Tuning a nanobody against UreE

The target is the urease accessory protein UreE from Streptococcus thermophilus: MIFTKVDALVKDIDVDKYHIETVILSSDDLNKKIIRVKSDHGNEFGIRLDKGQKLQNGSAFFIDDHHVLAIGVESQDLIVISPKDMDEMGITAHILGNTHKPIEVKDAKIYLEVDPVVEQVLTQKEIAYTIEEVVLDKPLRHVNLTAHEH

The starting binder is a nanobody: DVQLVESGGGLVQPGGSLRLSCAASGFVFALYSMSWFRQAPGKEREFIGAIRPGDGKTYYADSEKGRFTISRDNSKNTLYLQMNSLRPEDTAVYYCAASEGYRGRNEEDYDYWGQGTLVTVSS

Predicted complex (target, then binder):
């Protein structure tokens, strides 16, 4: 069985109505066009999403009226920055904006994907950071500075 | 409806063992990070440890000294805490918690909470 479209998010379905099968994917698997998976029930499926479709943590496919395949994404390492105050937050966010990498700001912290270029910039600017293991429930916020060039 | 129900608490002598269970329903258990917290009388709720989905890697508070083991059984939608070599200082209400996205050590990182089960360690 091959899925071409994400049908729902598991948070939006009535889980009591369905038998749930799960599969955990790596972050690398999320970039593939064709994915073959084996669920925790031992059933095999193919995933070949149409253009504009993306897998994320909690993506769900209806196998039939009573069965759902739910997708989990294993944790990944993120750069985590904890600015001391608003001045440092502003300076850091400006520096990171120049890298064009998606970031998320939450609870006075900045999160972004591990990237050697970003780490080099942070080191050169003497900005302290840590590497933390997290599971993303949605893509990081993307800042697309090239959008004004249309 | 999401429910987390802890059980297995009770009175135990110092040096004893208990196994706590947390039965989960109303969400896809296998996709959630699960955690144990505890709250001793008159103290703040403290993180014990967590177990992530997938490979089930566990993470424990720095103060934990290997007496406690967290495990999960996705086929039964159940989280476990095995507590060994119990001390009077372990007397607390023990809570399970679930997080959709983050492996957190803080209460605010968790979306769902159980009602707690009391563990009393007394000579």

The site combines a largely nonpolar patch, around UreE's V10, I20, T22, A70 and I71, with a stretch where acidic E133 adjoins V134 and V135. The nanobody's CDR1 loop covers the patch, CDR2 reaches E133, and CDR3 meets UreE's N57 and V134. Numbering is sequential along each chain, with no antibody scheme. All structures and binding effects here come from computation, not experiment. Each variant is built on and compared with the reference, the best design so far.

The first variant combines G26F in CDR1 with R103N in CDR3. G26 grazes UreE's V15, and R103 its E133. The variant ranks far lower. The nanobody cannot be placed reliably, so no contacts explain the drop, and neither swap can be singled out.

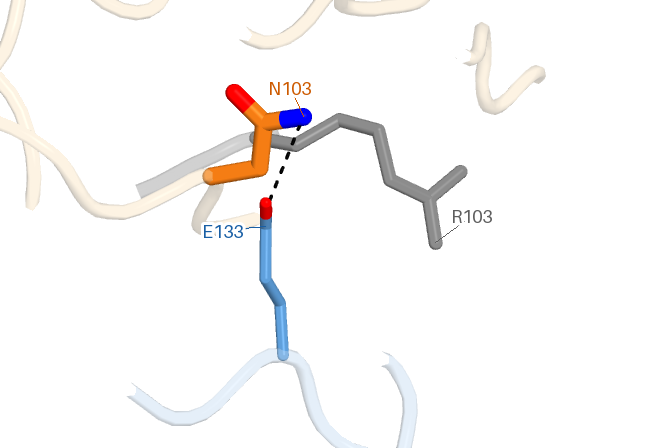
R103N beside UreE's E133, with the old side chain gray, the new one orange and target residues blue. Here and below, any dashes link polar atoms that lie close in one sampled model; the text goes by what most predictions agree on, which may be fewer bonds.

Next come R52Q and G101I. R52, in CDR2, forms a salt bridge with UreE's E133, while G101, in CDR3, brushes its V134 and V135. The predicted effect is probably negative. Q52 hydrogen-bonds to target S75 and E133, and I101 rests against N57, V135, L136 and D137. However, the binder's D55 now lies near E133, and repulsion between these acids may offset the added packing.

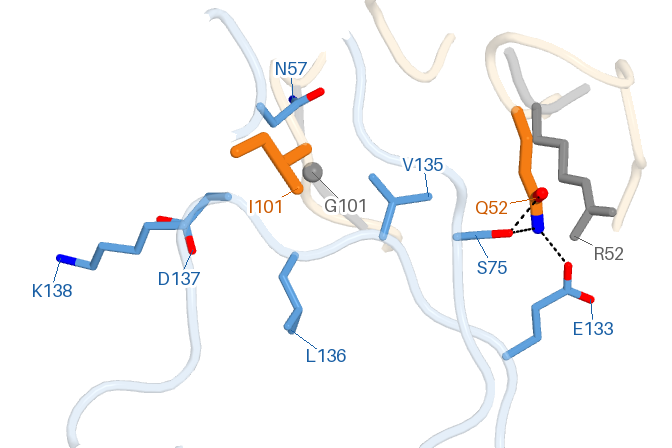
G101I and R52Q among UreE's N57, S75, E133 and V135 to K138.

E100T changes a CDR3 residue that makes a backbone hydrogen bond with UreE's N57. Predicted affinity hardly moves. Threonine keeps the bond, plausibly because it does not depend on the glutamate side chain.

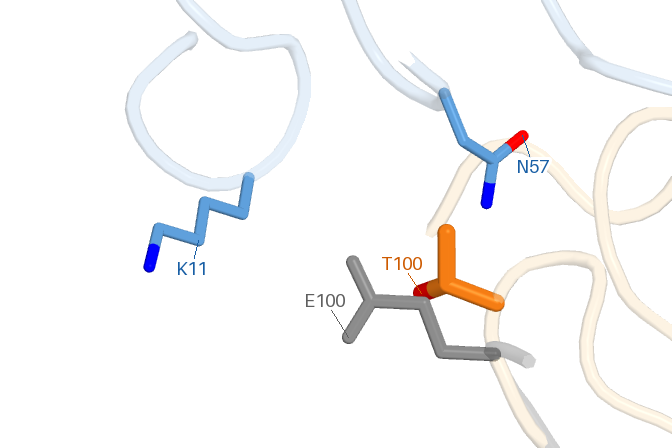
E100T near UreE's K11 and N57.

R52Y puts an aromatic ring in place of the arginine paired with UreE's E133. It ranks about level with the reference. Y52 finds no lasting contact, but the nanobody shifts and its Y102 picks up target E74 and S75. The salt bridge appears dispensable here, perhaps because these contacts compensate.

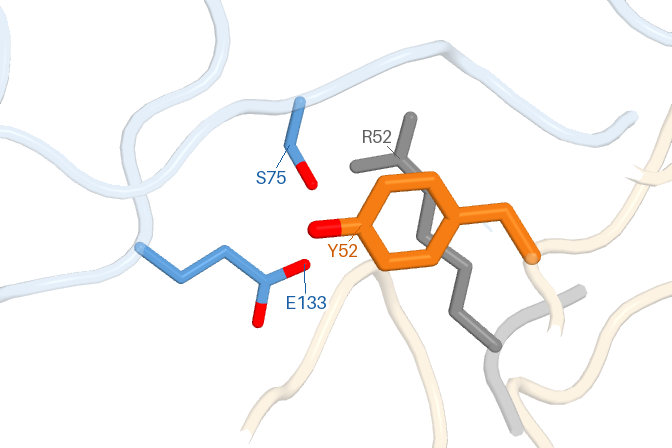
R52Y with UreE's S75 and E133.

F27I and G101W alter two light contacts, one from CDR1 to UreE's V15 and one from CDR3 to its V134 and V135. The predicted effect is neutral. In a shifted pose, W101 lies against target N57 and V135, while the binder's R52 and Y59 engage D77. New contacts evidently need not add up to a better complex.

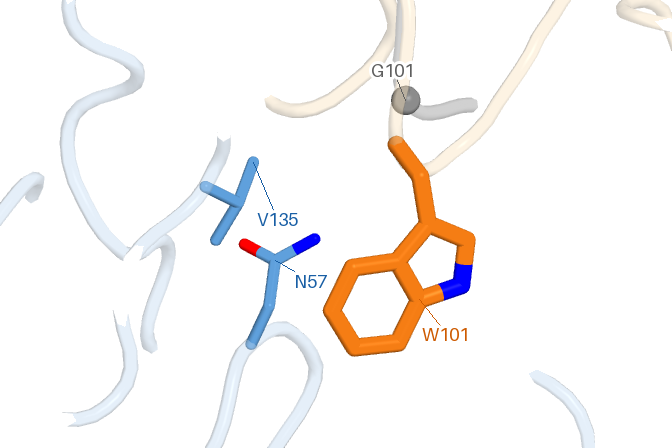
G101W with UreE's N57 and V135.

R103V replaces an arginine that only skims UreE's E133. The ranking is essentially unchanged. The pose shifts, yet valine touches E133 just as lightly, suggesting that the positive charge contributes little.

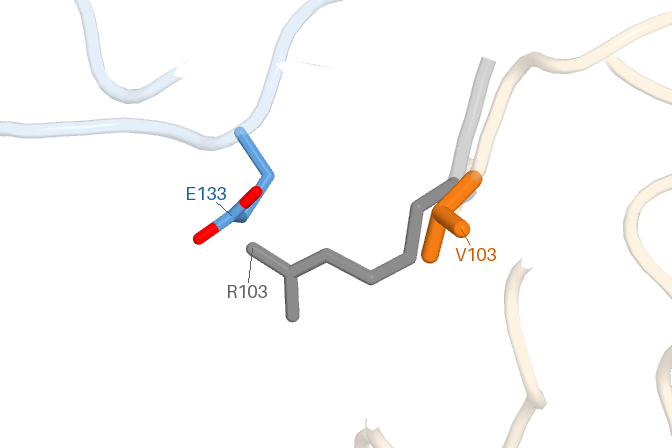
R103V beside UreE's E133.

In CDR2, R52L removes the salt bridge partner of UreE's E133, and G54W enlarges a glycine that grazes its I24. The pair probably ranks lower. L52 has no steady partner, W54 leans on target E74 and S75, and the binder's L31 loses its packing against T22. The bulky ring may be nudging CDR1 out of place, although its effect is not isolated.

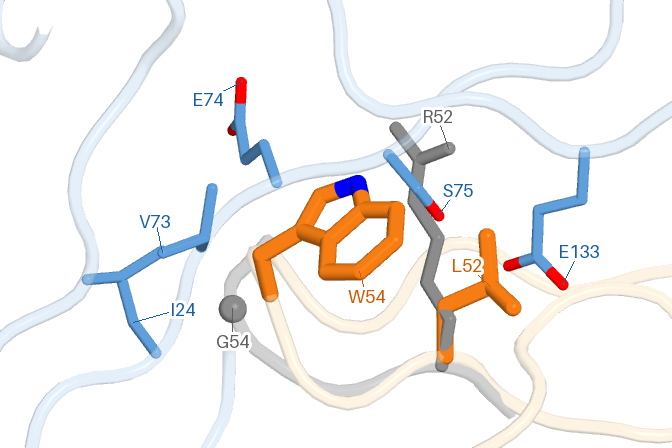
G54W and R52L among UreE's I24, V73, E74, S75 and E133.

L31H comes with G101T. L31, in CDR1, nestles against UreE's T22, A70 and I71, whereas G101 just reaches its V134 and V135. Predicted affinity falls sharply, and no reliable pose emerges. A polar histidine on the nonpolar patch is a likely cause, but threonine may share the blame.

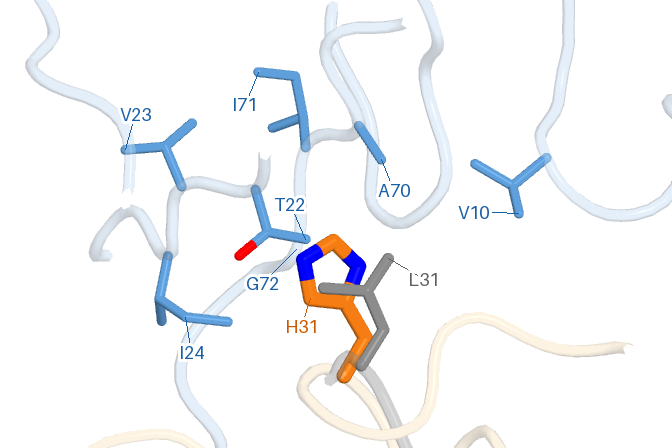
L31H amid UreE's V10, T22 to I24 and A70 to G72.

G101L and R103P change CDR3 residues in slight contact with UreE's E133 to V135. Predicted binding stays about the same. The nanobody shifts, bringing L101 to target P139 and R141, while P103 meets V134 and makes a backbone hydrogen bond with L136. The binder's L31 loses target T22, so gains and losses may cancel.

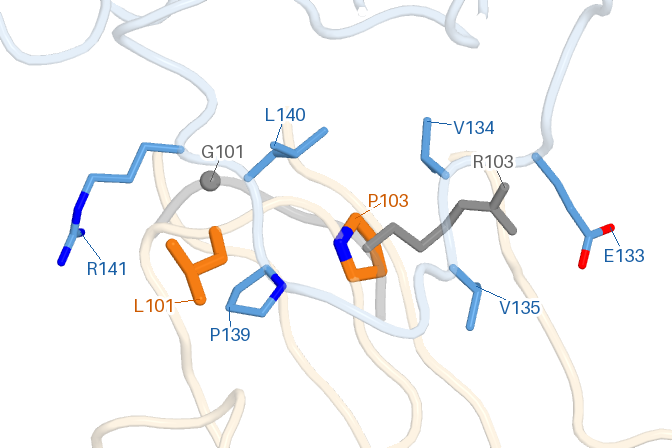
R103P and G101L with UreE's E133 to V135 and P139 to R141.

With the starting design still the reference, the next swaps are E100L and R103I. E100 has its backbone bond to UreE's N57, and R103 skims E133. This variant is predicted to improve binding greatly and becomes the reference. L100 now packs against target V10, and I103 against E133. Leucine plausibly extends coverage of the nonpolar patch, while isoleucine can lie along glutamate's carbon chain. Since E100T and R103V were neutral, removing either charge alone seems insufficient, but the credit belongs to the pair.

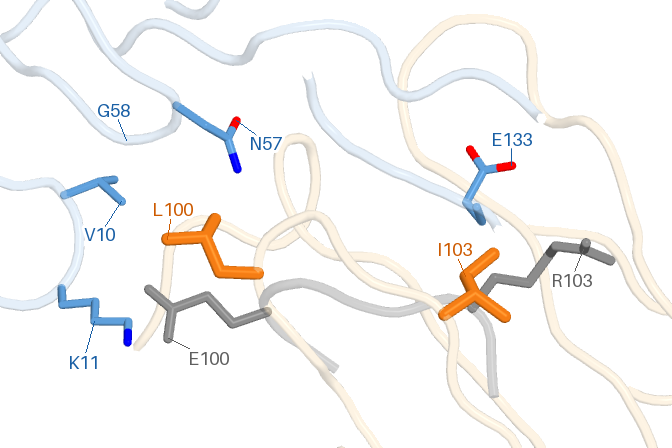
E100L and R103I with UreE's V10, K11, N57, G58 and E133.

On this background, F27L changes the residue that brushes UreE's V15. The predicted effect is negligible, and the swap is not kept. Leucine makes the same faint contact, consistent with a peripheral position.

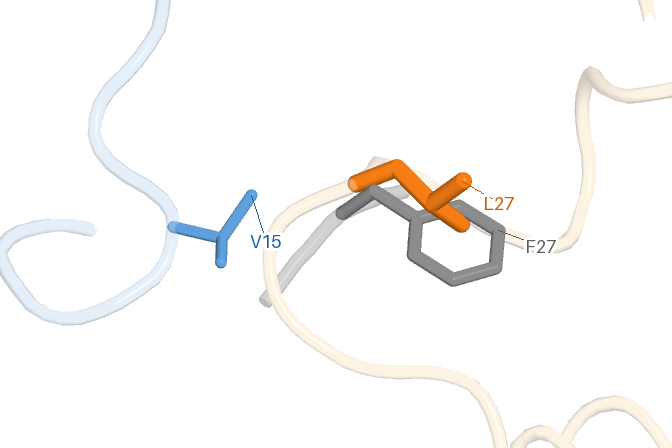
F27L beside UreE's V15.

G54A and G101L give side chains to two glycines, the first grazing UreE's I24 and the second its N57, S75 and V135. Together they are predicted to destabilize the complex. A54 settles against I24, while L101 remains loosely engaged. The contacts do not explain the loss, though either loop may miss glycine's backbone freedom.

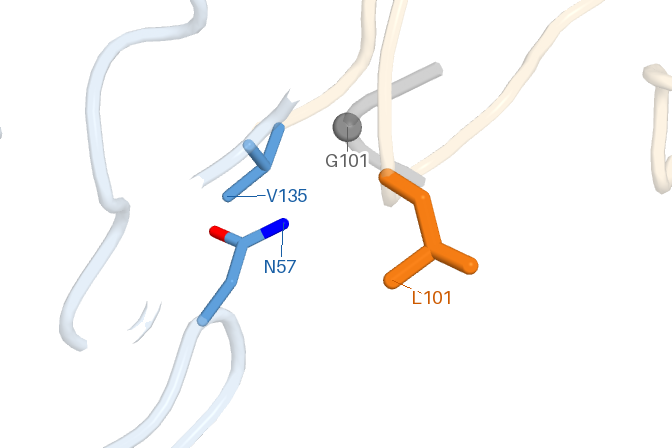
G101L near UreE's N57 and V135.

D109K reverses the charge of a CDR3 residue with no steady target contact. Predicted affinity rises, and the swap joins the reference. The lysine has no steady partner either, but the binder's G101 and I103 now form backbone-to-backbone hydrogen bonds with UreE's V135 and E133, respectively. Its Y102 gains packing against target E132, and its D55 is no longer close to E74. The effect seems indirect: lysine may favor a loop shape that pairs with the target backbone, or make the overall charge better suited to this acidic surface.

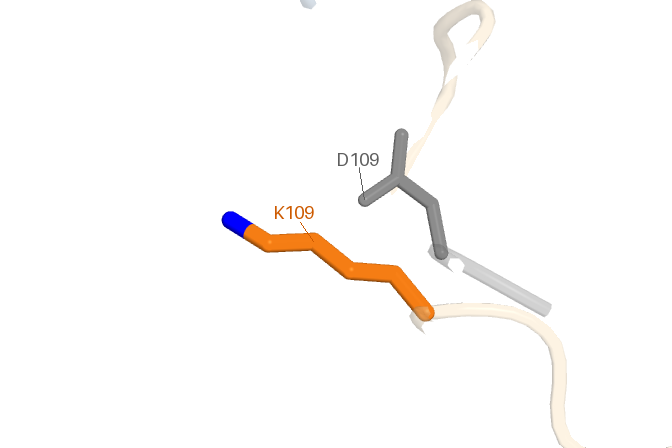
D109K, with the old binder laid onto the new pose and no target residue close enough to draw.

G101L is then paired with Y102L. G101 holds the backbone bond to UreE's V135, and Y102 lies across its E132 and V134. The predicted effect is strongly negative. The nanobody adopts a different pose, with L101 on target T22 and G72, and L102 on V135. Losing the backbone pairing and the ring's packing together may unseat CDR3.

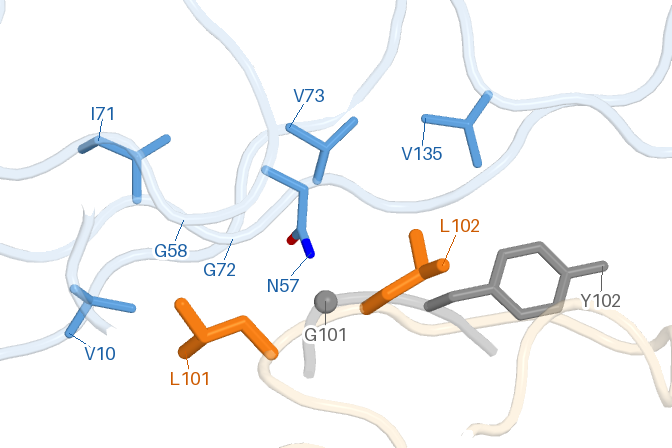
G101L and Y102L near UreE's N57, G72 and V135, with the old binder laid onto the new pose.

G56D in CDR2 and N106D in CDR3 add acids at positions lacking steady target contacts. The variant ranks alongside the reference and is not kept. Neither aspartate engages UreE. Elsewhere, the binder's R52 gains a salt bridge to target E74 while its Y59 loses a hydrogen bond to D77, among changes that may balance out.

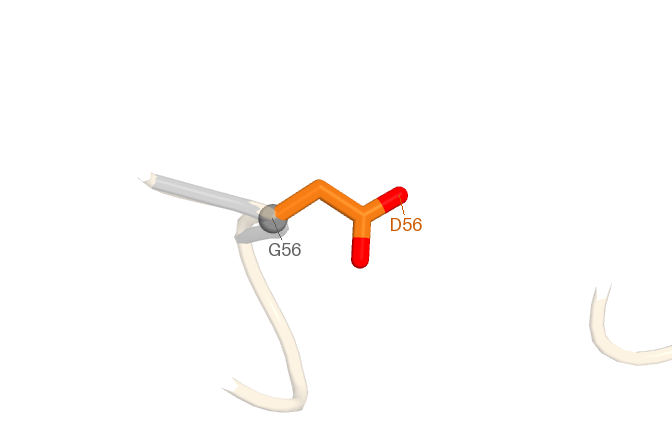
G56D, with no target residue close enough to draw.

S33A in CDR1 accompanies R105P in CDR3. S33 has no steady contact, while R105 sits near another positive charge, UreE's own K109. The pair is predicted to stabilize the complex slightly and is kept. A33 still has no partner, but P105 rests against target E132. Relief of repulsion and a stiffer loop could both help, though a contribution from alanine cannot be excluded.

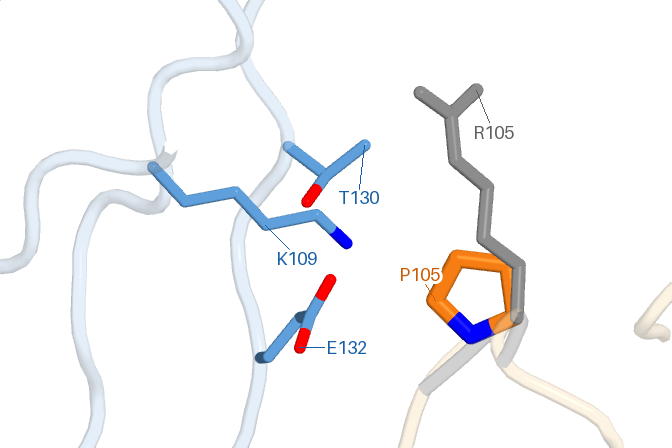
R105P with UreE's K109, T130 and E132.

The best design carries S33A, E100L, R103I, R105P and D109K, and ranks far higher than the start, with a confidently modelled interface: DVQLVESGGGLVQPGGSLRLSCAASGFVFALYAMSWFRQAPGKEREFIGAIRPGDGKTYYADSEKGRFTISRDNSKNTLYLQMNSLRPEDTAVYYCAASLGYIGPNEEKYDYWGQGTLVTVSS

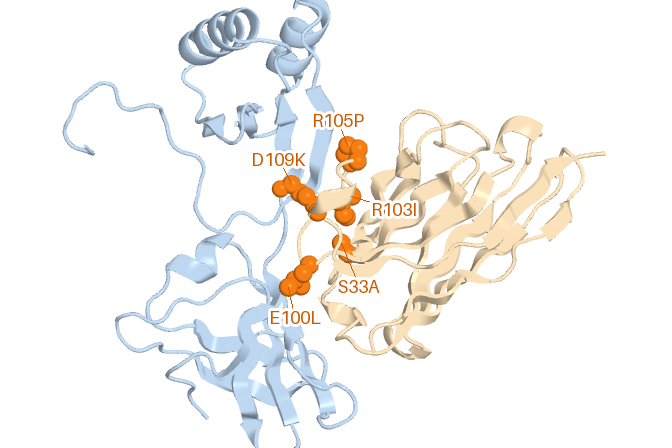
The final complex, with UreE pale blue, the nanobody pale orange and its changed side chains as orange spheres.

The predictions favor a binder that covers UreE's nonpolar patch with aliphatic side chains: V28 on target V10 and I20, L31 on V10, T22 and A70 to G72, and L100 on V10, K11 and N57. They also favor a CDR3 lying along target E132 to V135, with G101 and I103 pairing backbone to backbone, an aromatic Y102 across E132 and V134, and an uncharged P105 against E132. Complementary charges surround these contacts in the model: the binder's R52 pairs with target E74 and E133, its K57 with D77, and its D111 with K11, although tyrosine can replace R52 in the starting design. Lysine is preferred to aspartate at binder position 109, even without direct contact.

The predictions argue for caution with a polar residue at binder position 31, removal of the ring at 102, and enlargement of the glycines at 26, 54 and 101, though all these were tried only in pairs. Larger residues at 101 are sometimes tolerated, but no variant carrying one ranks higher, even when it adds contacts.